Student: How does a nanobody grip a site where hydrophobic helical faces sit among charged side chains and exposed backbone? The target is the sporulation initiation inhibitor protein Soj.

Target sequence: MAHIIVVGNEKGGAGKSTVSMHVATSLSRLGHRVGVLDLDLRQQTFGRFIENRKVTMEREGKDLPTPEYHDLPDVDPAELKDGENPYDRRLAMAIASLEHSQDFILIDCPGSHTRLSQVAHSLADTLVTPLNDSFVDFDLLAHIDPTSSKVTGPSVYSEMVWNARQLRAKAGLKPMDWVVVRNRLGAQMMHNKKKMGDAIDELSRRIGFRVAPGFNERVIFRELFTRGLTLLDLRDIGVLGQMNISNVAARQELRELMKALNLPGVEVKI

Starting nanobody: QVQLQESGGGLVQPGGSLRLSCAASGTTFGLLLMGWYRQAPGKERELVASIITESRKNYAESVEGRFTISRDNVKNTLYLQMNSLKPEDTAMYYCRDFFTDSWGQGTQVTVSS

In silico complex, binder last:
């Protein structure tokens, strides 16, 4: 039975695509079978990554470990009723088709407010929520008084995750493992590190997530995406195959993230 | 709204078998996470089994190995195959769709000698 990994957050710019692509590709490189669903049906950023990867593999004459990207199956429009959302059925069909062939199903979610995103979050065995390590981004998890740095209430996103956990409990499903990934993809985390750490610890205890280290901002991520590559592919690609100090540090960040995710049956040797 | 109708209950001897059906109508939405509950007289309604896909099923410990949840997405029908029935399985059995929080009216299962 495939382990379902959902990668989701409230807004863009927090490194969701970078995290999704590197997690999925790391699992494939470690020898696991990985199916990927991108629920952002307009942008389909993961699909573009896979297309770029195929072009790169052909151009370089390399066979790189690659997750299987799957489109959501079509539903006959004539079966739709007013207000009915066909994507819940499409998601169910996609999961059923992948269950026996994959060790992991990674679902890349757009925003927290769509019905499709809510359903996907309820199916998560592991929920990965990337965010930048700042008070602005932590407001996505809870309302924080900027003067006192105290938590004053849950966010809409955290309420959705809590409802997903309640639904899972009512249905007798195993508890969701909720992992918040702290990225540093902008120069916003330098102020009051102790105060930030105390706030994160309080949020973790009150909301019930655990914390994983993420990525620092690095110029190479943009080039990697346009070529459909990850940090793990650099040694395999000729012109990019040379490691430098920055790329070594970035691979260590990925290694620590993969260890912290604590995915079933995964031994991190990357 | 999803409309749910259970059938297939009845009187059976200990060790016997029954298959419950739950026909869903009113919409094609909401047939992703479904389950069976039961309620014995004077007791709270309890989860018996739930299903997402044919490989993603959950069972209460008291019925594991004896009951099998399944569904037919073409017919929009949920099933509960109940084998090796015991007197303590006597209850009103309800079908539930979790995402719409919809319930059927129930079907009585009575296990007695």
């Amino acid at each position: 039975m495939a382990h379902i990994i959902v990668v989701g957050n409230e807004k863009g710019g927090a490194g969701k695509s970078t995290v999704s692509m590197h997690v999925a590709t790391s699992l494939s490189r470690l020898g696991h079978r990985v199916g990927v669903l991108d629920l952002d049906l307009r942008q389909q950023t993961f699909g573009r990554f896979i297309e770029n990867r195929k072009v790169t593999m052909e151009r370089e004459g390399k066979d790189l470990p690659t997750p299987e990207y799957h489109d959501l199956p079509d539903v006959d429009p004539a079966e739709l009723k007013d207000g009915e959302n066909p994507y819940d059925r499409r998601l169910a069909m996609a999961i059923a088709s992948l269950e026996h062939s994959q060790d992991f199903i990674l679902i890349d979610c757009p925003g927290s407010h769509t019905r499709l995103s809510q359903v996907a979050h309820s199916l998560a065995d592991t929920l990965v929520t990337p965010l930048n390590d700042s008070f602005v981004d932590f407001d996505l998890l809870a309302h924080i008084d900027p003067t006192s740095s105290k938590v004053t209430g849950p966010s809409v996103y955290s309420e959705m995750v809590w409802n997903a956990r309640q639904l899972r409990a009512k249905a007798g499903l195993k508890p969701m493992d909720w992992v918040v990934v702290r990225n540093r993809l902008g120069a916003q985390m330098m102020h009051n590190k102790k105060k930030m750490g105390d706030a994160i610890d309080e949020l973790s205890r009150r909301i019930g997530f655990r914390v994983a280290p993420g990525f620092n901002e690095r110029v190479i991520f943009r080039e990697l995406f346009t070529r459909g590559l990850t940090l793990l592919d650099l040694r395999d690609i000729g012109v990019l195959g040379q490691m430098n100090i920055s790329n070594v540090a970035a691979r260590q960040e990925l290694r620590e993230l993969m260890k912290a995710l604590n995915l079933p049956g995964v031994e991190v040797k990357i | 709204q999803v409309q749910l109708q259970e059938s297939g209950g009845g009187l059976v001897q200990p060790g016997g078998s029954l298959r419950l059906s739950c026909a869903a109508s009113g919409t094609t939405f909401g047939l992703l996470l479904m389950g069976w509950y039961r309620q014995a007289p004077g007791k709270e309604r309890e989860l018996v089994a739930s299903i997402i896909t044919e490989s993603r099923k959950n069972y209460a410990e008291s019925v594991e190995g004896r009951f099998t949840i399944s569904r037919d997405n073409v017919k929009n029908t949920l099933y509960l195959q109940m084998n090796s029935l015991k007197p303590e399985d006597t209850a009103m059995y309800y079908c539930r769709d979790f995402f719409t929080d919809s319930w059927g009216q129930g079907t009585q299962v009575t296990v007695s000698s």

Tutor: It has to cover the nonpolar surface while finding partners for the polar groups it buries. All structures and binding effects here are model predictions, so experiments might disagree. Numbering is sequential along each chain, with no antibody scheme.

Student: What do the binder mutations T28I and S55T do?

Tutor: Thr28 in CDR1 hydrogen-bonds to target Glu84, and Ser55 in CDR2 to target Glu99. The pair is predicted to be deleterious, so the starting design remains the incumbent. Thr55 keeps its bond and adds packing against target Met1 and His100. Ile28, lacking a hydroxyl, loses its bond, and binder Arg56 loses a salt bridge to Glu99. Those losses may outweigh the gains.

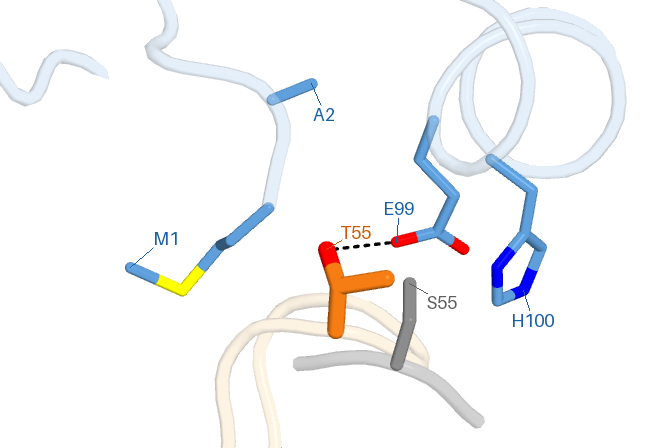
S55T near target Met1, Glu99 and His100, with the old side chain gray, the new one orange and target residues blue. Only one of the repeated predictions is pictured each time, with dashes for its possible hydrogen bonds; the text follows the consensus of the predictions, so the two can differ.

Student: What about R56Y with N58D, in CDR2?

Tutor: Arg56 forms salt bridges with target Glu99 and Asp125 and bonds to the Ala2 backbone, while Asn58 bonds to the backbone of target Gly172. This step is predicted to diminish binding greatly, and no reliable pose emerges. Removing a positive charge and adding a negative one probably suits this acidic patch poorly.

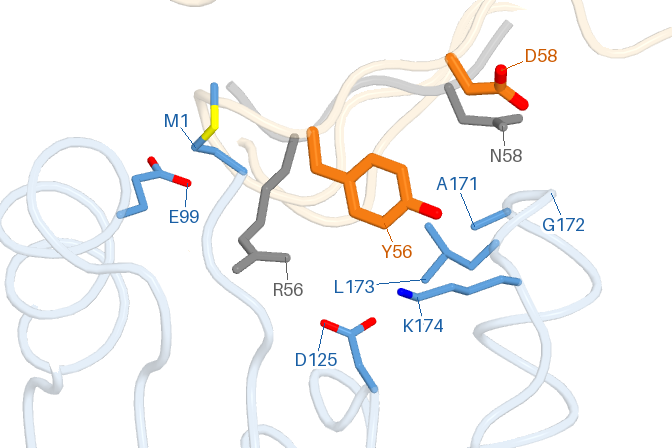
R56Y and N58D near target Glu99, Asp125 and Gly172.

Student: And T27L, S55D and R56L?

Tutor: Thr27 only grazes target Glu84, whereas Ser55 and Arg56 both engage target Glu99. The predicted effect is strongly negative. There is no dependable structure to inspect, but leucine cannot form salt bridges, and aspartate may repel Glu99.

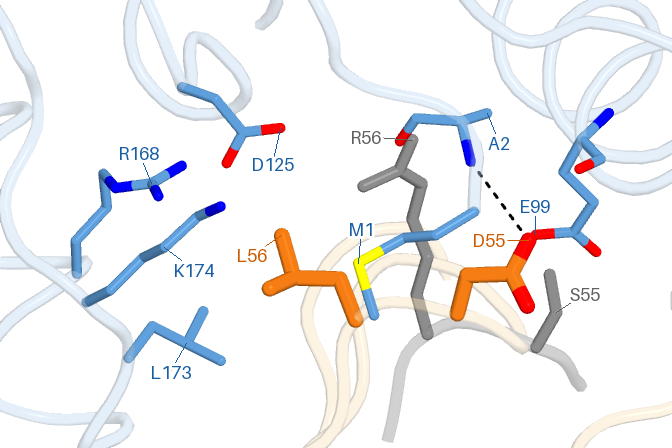
R56L and S55D near target Met1, Glu99 and Asp125.

Student: How do L31I and R56K fare?

Tutor: Leu31 in CDR1 has no stable target contact; Arg56, besides its polar bonds, lies against target Met1 and Ile4. This variant is predicted to bind much more tightly and becomes the incumbent. Lys56 keeps the target contacts with Ala2, Ile4 and Asp125, while Ile31 still has no partner. Binder Leu32 gains target Val119, and binder Thr53 gains target Ile95. The loops may settle better, though neither mutation can take sole credit.

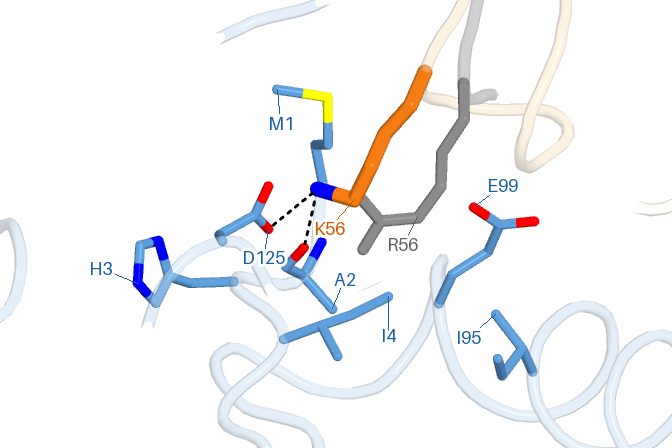
R56K among target Ala2, Ile4, Glu99 and Asp125.

Student: From there, what about F29Y, I52V and N58R?

Tutor: Phe29 brushes target Asp88 and Arg115, Ile52 rests on target Leu123 and Leu173, and Asn58 now bonds to the backbone of target Ala171. The combination is predicted to be highly deleterious. Tyr29 gains a hydrogen bond to Arg115, but the shorter Val52 loses Leu123, and Arg58 bonds to target Gly172 instead. Thinner hydrophobic packing may contribute.

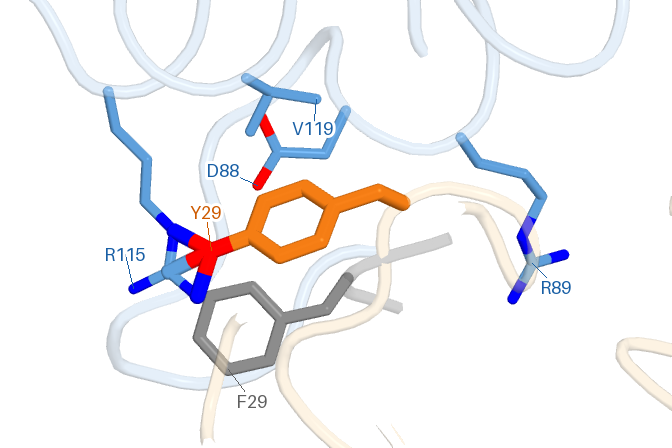
F29Y near target Asp88, Arg115 and Val119, with the old binder laid onto the new pose.

Student: What happens with T28K, I52Y and T100I?

Tutor: Thr28 now only skims the target around Glu84, Ile52 sits on the two target leucines, and Thr100 in CDR3 grazes target Arg115. The variant is predicted to bind more weakly. Lys28 and Ile100 stay marginal, while Tyr52 keeps both leucines and bonds to the backbone of target Ser122 and Leu123. These contacts do not explain the decline.

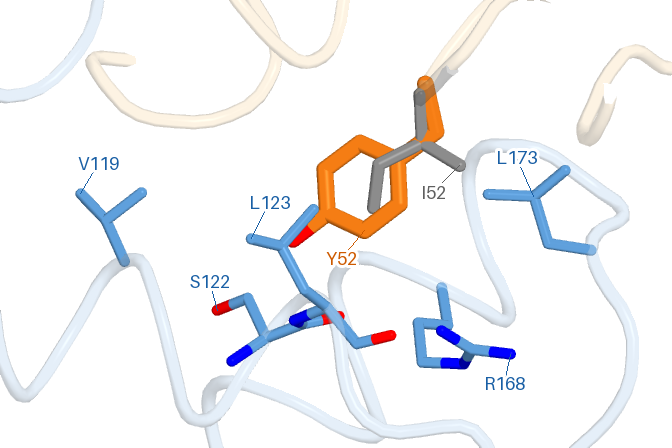
I52Y beside target Ser122, Leu123 and Leu173.

Student: And F29S, L32S and K56R?

Tutor: Phe29 is peripheral, Leu32 covers target Ala92 and Val119, and Lys56 pairs with target Asp125. The predicted effect is negative and large. Ser29 bonds to target Asp88, Arg56 keeps lysine's contacts, and Ser32 has no lasting partner. Lost packing is the visible cost, but it need not be the cause.

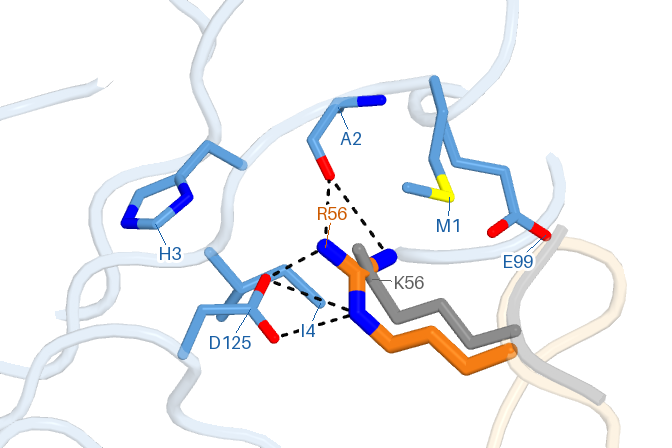
K56R near target Ala2, Ile4 and Asp125.

Student: What do G26A, F29M and S50N do?

Tutor: Gly26 and Phe29 offer little contact, but Ser50 in CDR2 sits against target Ala171 and bonds to its backbone. Together the mutations are predicted to diminish binding sharply. Asparagine may be too large there, though without a trustworthy pose that is conjecture.

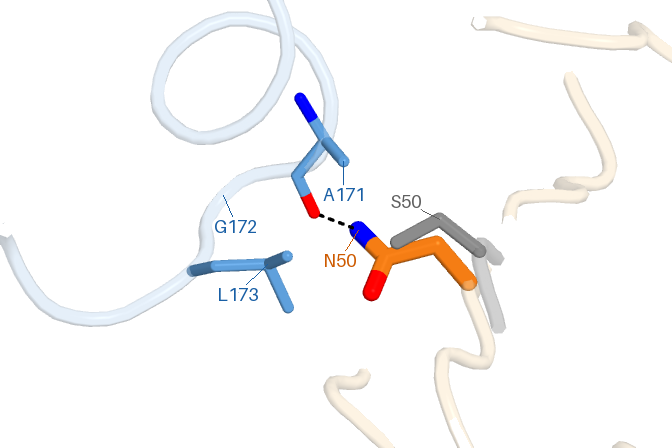
S50N beside target Ala171, Gly172 and Leu173.

Student: How about S50W, K56L and N58T?

Tutor: Ser50 and Asn58 both bond to the backbone of target Ala171, and Lys56 holds target Asp125. This step is predicted to be strongly deleterious, and the binder's placement is uncertain. Plausibly, tryptophan crowds Ala171 while leucine leaves Asp125 without its countercharge.

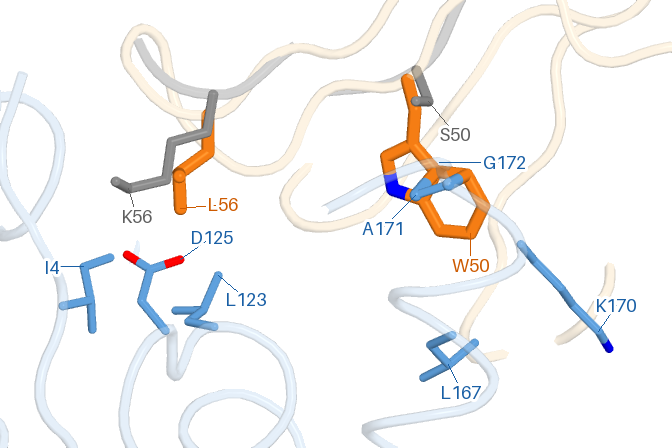
K56L and S50W near target Ile4, Asp125 and Ala171.

Student: And L33Y, S50I and N58Q?

Tutor: Leu33 in CDR1 lies against target Leu167 and Ala171, whose backbone engages Ser50 and Asn58. The variant is predicted to bind far more weakly. Tyr33 reaches more of the target, including Ser122 and Arg168, but neither Ile50 nor Gln58 bonds to Ala171. Extra packing apparently fails to replace those well-placed polar groups.

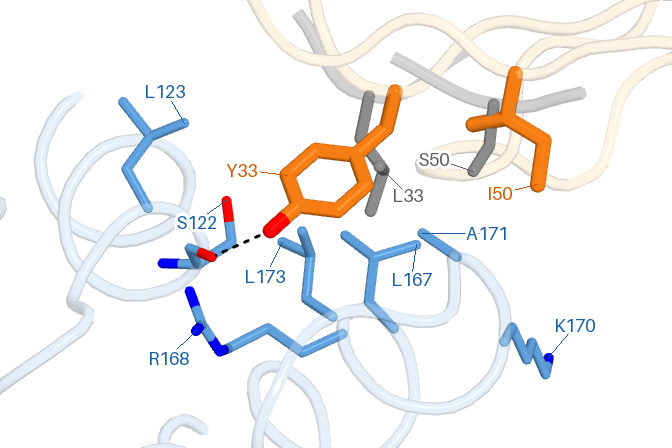
L33Y and S50I among target Ser122, Leu167, Arg168 and Ala171.

Student: What follows from G26Y and T53I?

Tutor: Gly26 has no regular partner, while Thr53 in CDR2 touches target Ile95 and hydrogen-bonds to Glu99. The predicted effect is markedly negative. Tyr26 merely brushes target Lys81. Ile53 touches both of threonine's partners but cannot make the bond, and binder Asn58 also loses its bond to target Ala171. The threonine hydroxyl may therefore matter.

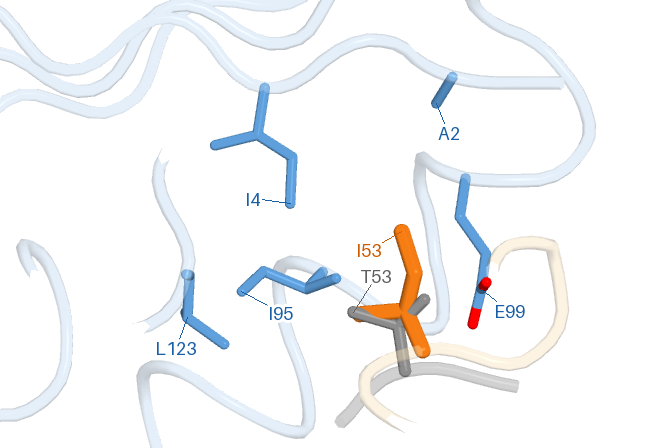
T53I beside target Ile95 and Glu99.

Student: What about G30A, I52L and S55T?

Tutor: Gly30 in CDR1 skims target Asp88 and Arg89, Ile52 covers target Leu123 and Leu173, and Ser55 touches target Met1 and bonds to Glu99. This step is predicted to boost binding, giving a new incumbent. Ala30 stays peripheral, Leu52 keeps both leucines, and Thr55 adds packing against Glu99 while retaining its bonds. A closer fit with the same chemistry may help, but S55T also appears in the unfavorable first step, so its own share is unclear.

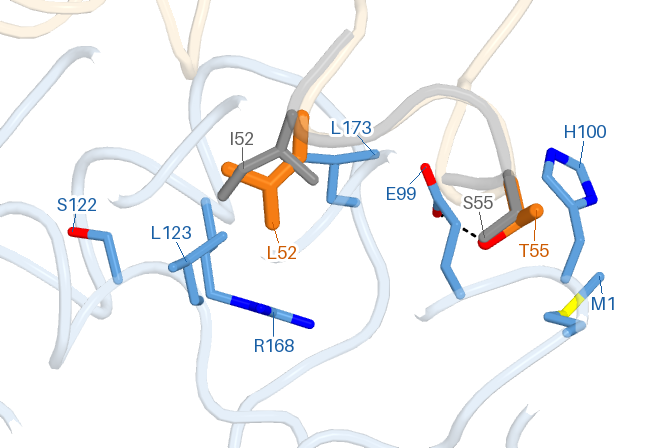
S55T and I52L near target Met1, Glu99, Leu123 and Leu173.

Student: On that background, how do L33F and K56R fare?

Tutor: Leu33 still meets target Leu167 and Ala171, and Lys56 pairs with target Asp125. The step is predicted to be neutral, so the incumbent stays. Phe33 adds target Arg168 and Leu173. Arg56 adds a salt bridge to target Glu99 but approaches the positive Arg168, so gains and costs may cancel.

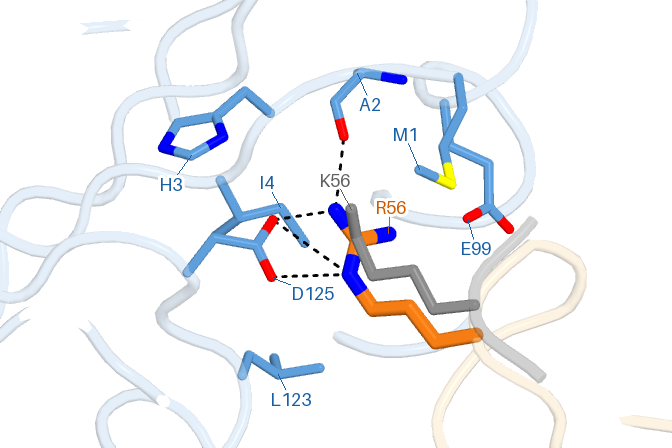
K56R among target Ile4, Glu99 and Asp125.

Student: And F29S with L32R?

Tutor: Phe29 grazes target Asp88 and Arg115, and Leu32 covers target Ala92 and Val119. Predicted binding is about unchanged, and neither mutation is kept. Ser29 bonds to Asp88, Arg32 has no stable contact, and binder Ile31 now meets target Leu123, perhaps compensating. So losing Leu32's packing seems insufficient to explain the earlier step containing L32S.

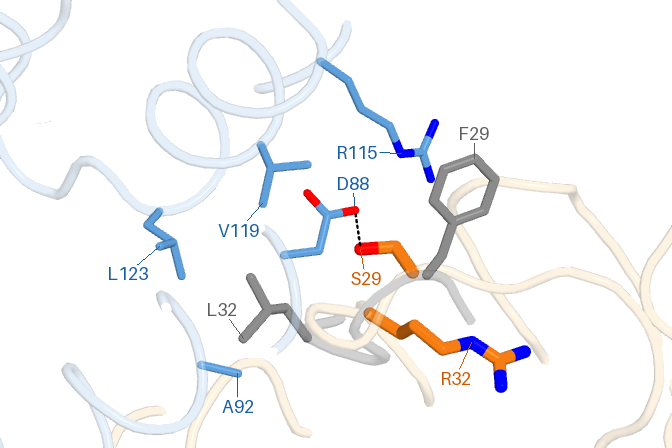
F29S and L32R near target Asp88, Ala92 and Val119.

Student: What do F29Y and R96P do?

Tutor: Phe29 has those same light contacts, and Arg96 in CDR3 lies near the like-charged target Lys170. The pair is predicted to be deleterious. Neither new residue holds a target contact. The apparent repulsion is gone, but proline restricts the backbone and lacks an amide hydrogen, so it might distort the base of CDR3.

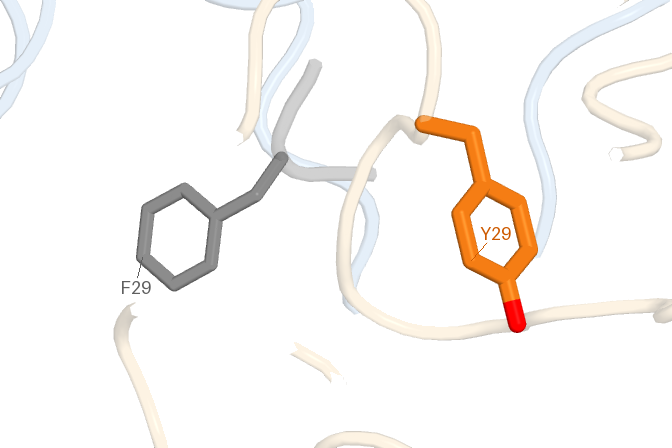
F29Y, with the old binder laid onto the new pose and no target residue close enough to draw.

Student: Which design comes out best overall?

Tutor: The incumbent carrying G30A, L31I, I52L, S55T and R56K. It is predicted to bind much more tightly than the start, with a confidently modelled interface.

Final sequence: QVQLQESGGGLVQPGGSLRLSCAASGTTFAILLMGWYRQAPGKERELVASILTETKKNYAESVEGRFTISRDNVKNTLYLQMNSLKPEDTAMYYCRDFFTDSWGQGTQVTVSS

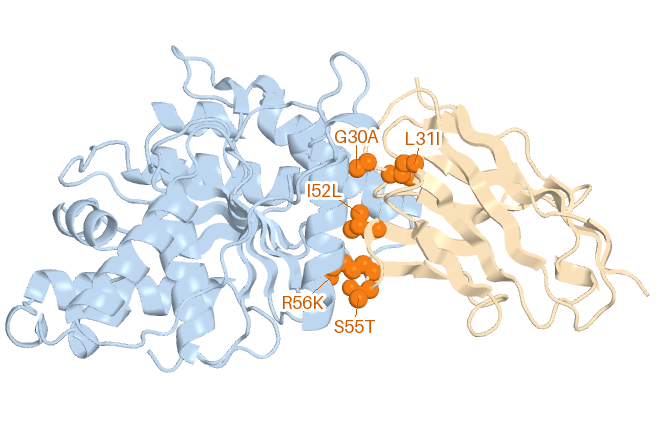
The final complex, with the target pale blue, the binder pale orange and side chains that differ from the start as orange spheres.

Student: So what does this target want from a binder?

Tutor: Mutations always come in groups here, so single-position lessons are inferences. The predictions favor a closely matched CDR2: lysine or arginine at 56 for target Asp125, small hydroxyl side chains at 53 and 55 for target Glu99, and leucine or isoleucine at 52 over target Leu123 and Leu173. They also favor binder Ser50 and Asn58 for the backbone of target Ala171.

Around these, binder Leu32, Leu33, Leu47, Phe98 and Phe99 supply hydrophobic cover for the helices, although 32 and 33 show some tolerance and the others are never varied. The predictions argue against removing the charge at 56, placing acids at 55 or 58, enlarging 50, putting proline at 96, or trading CDR2 hydrogen bonds for bulk.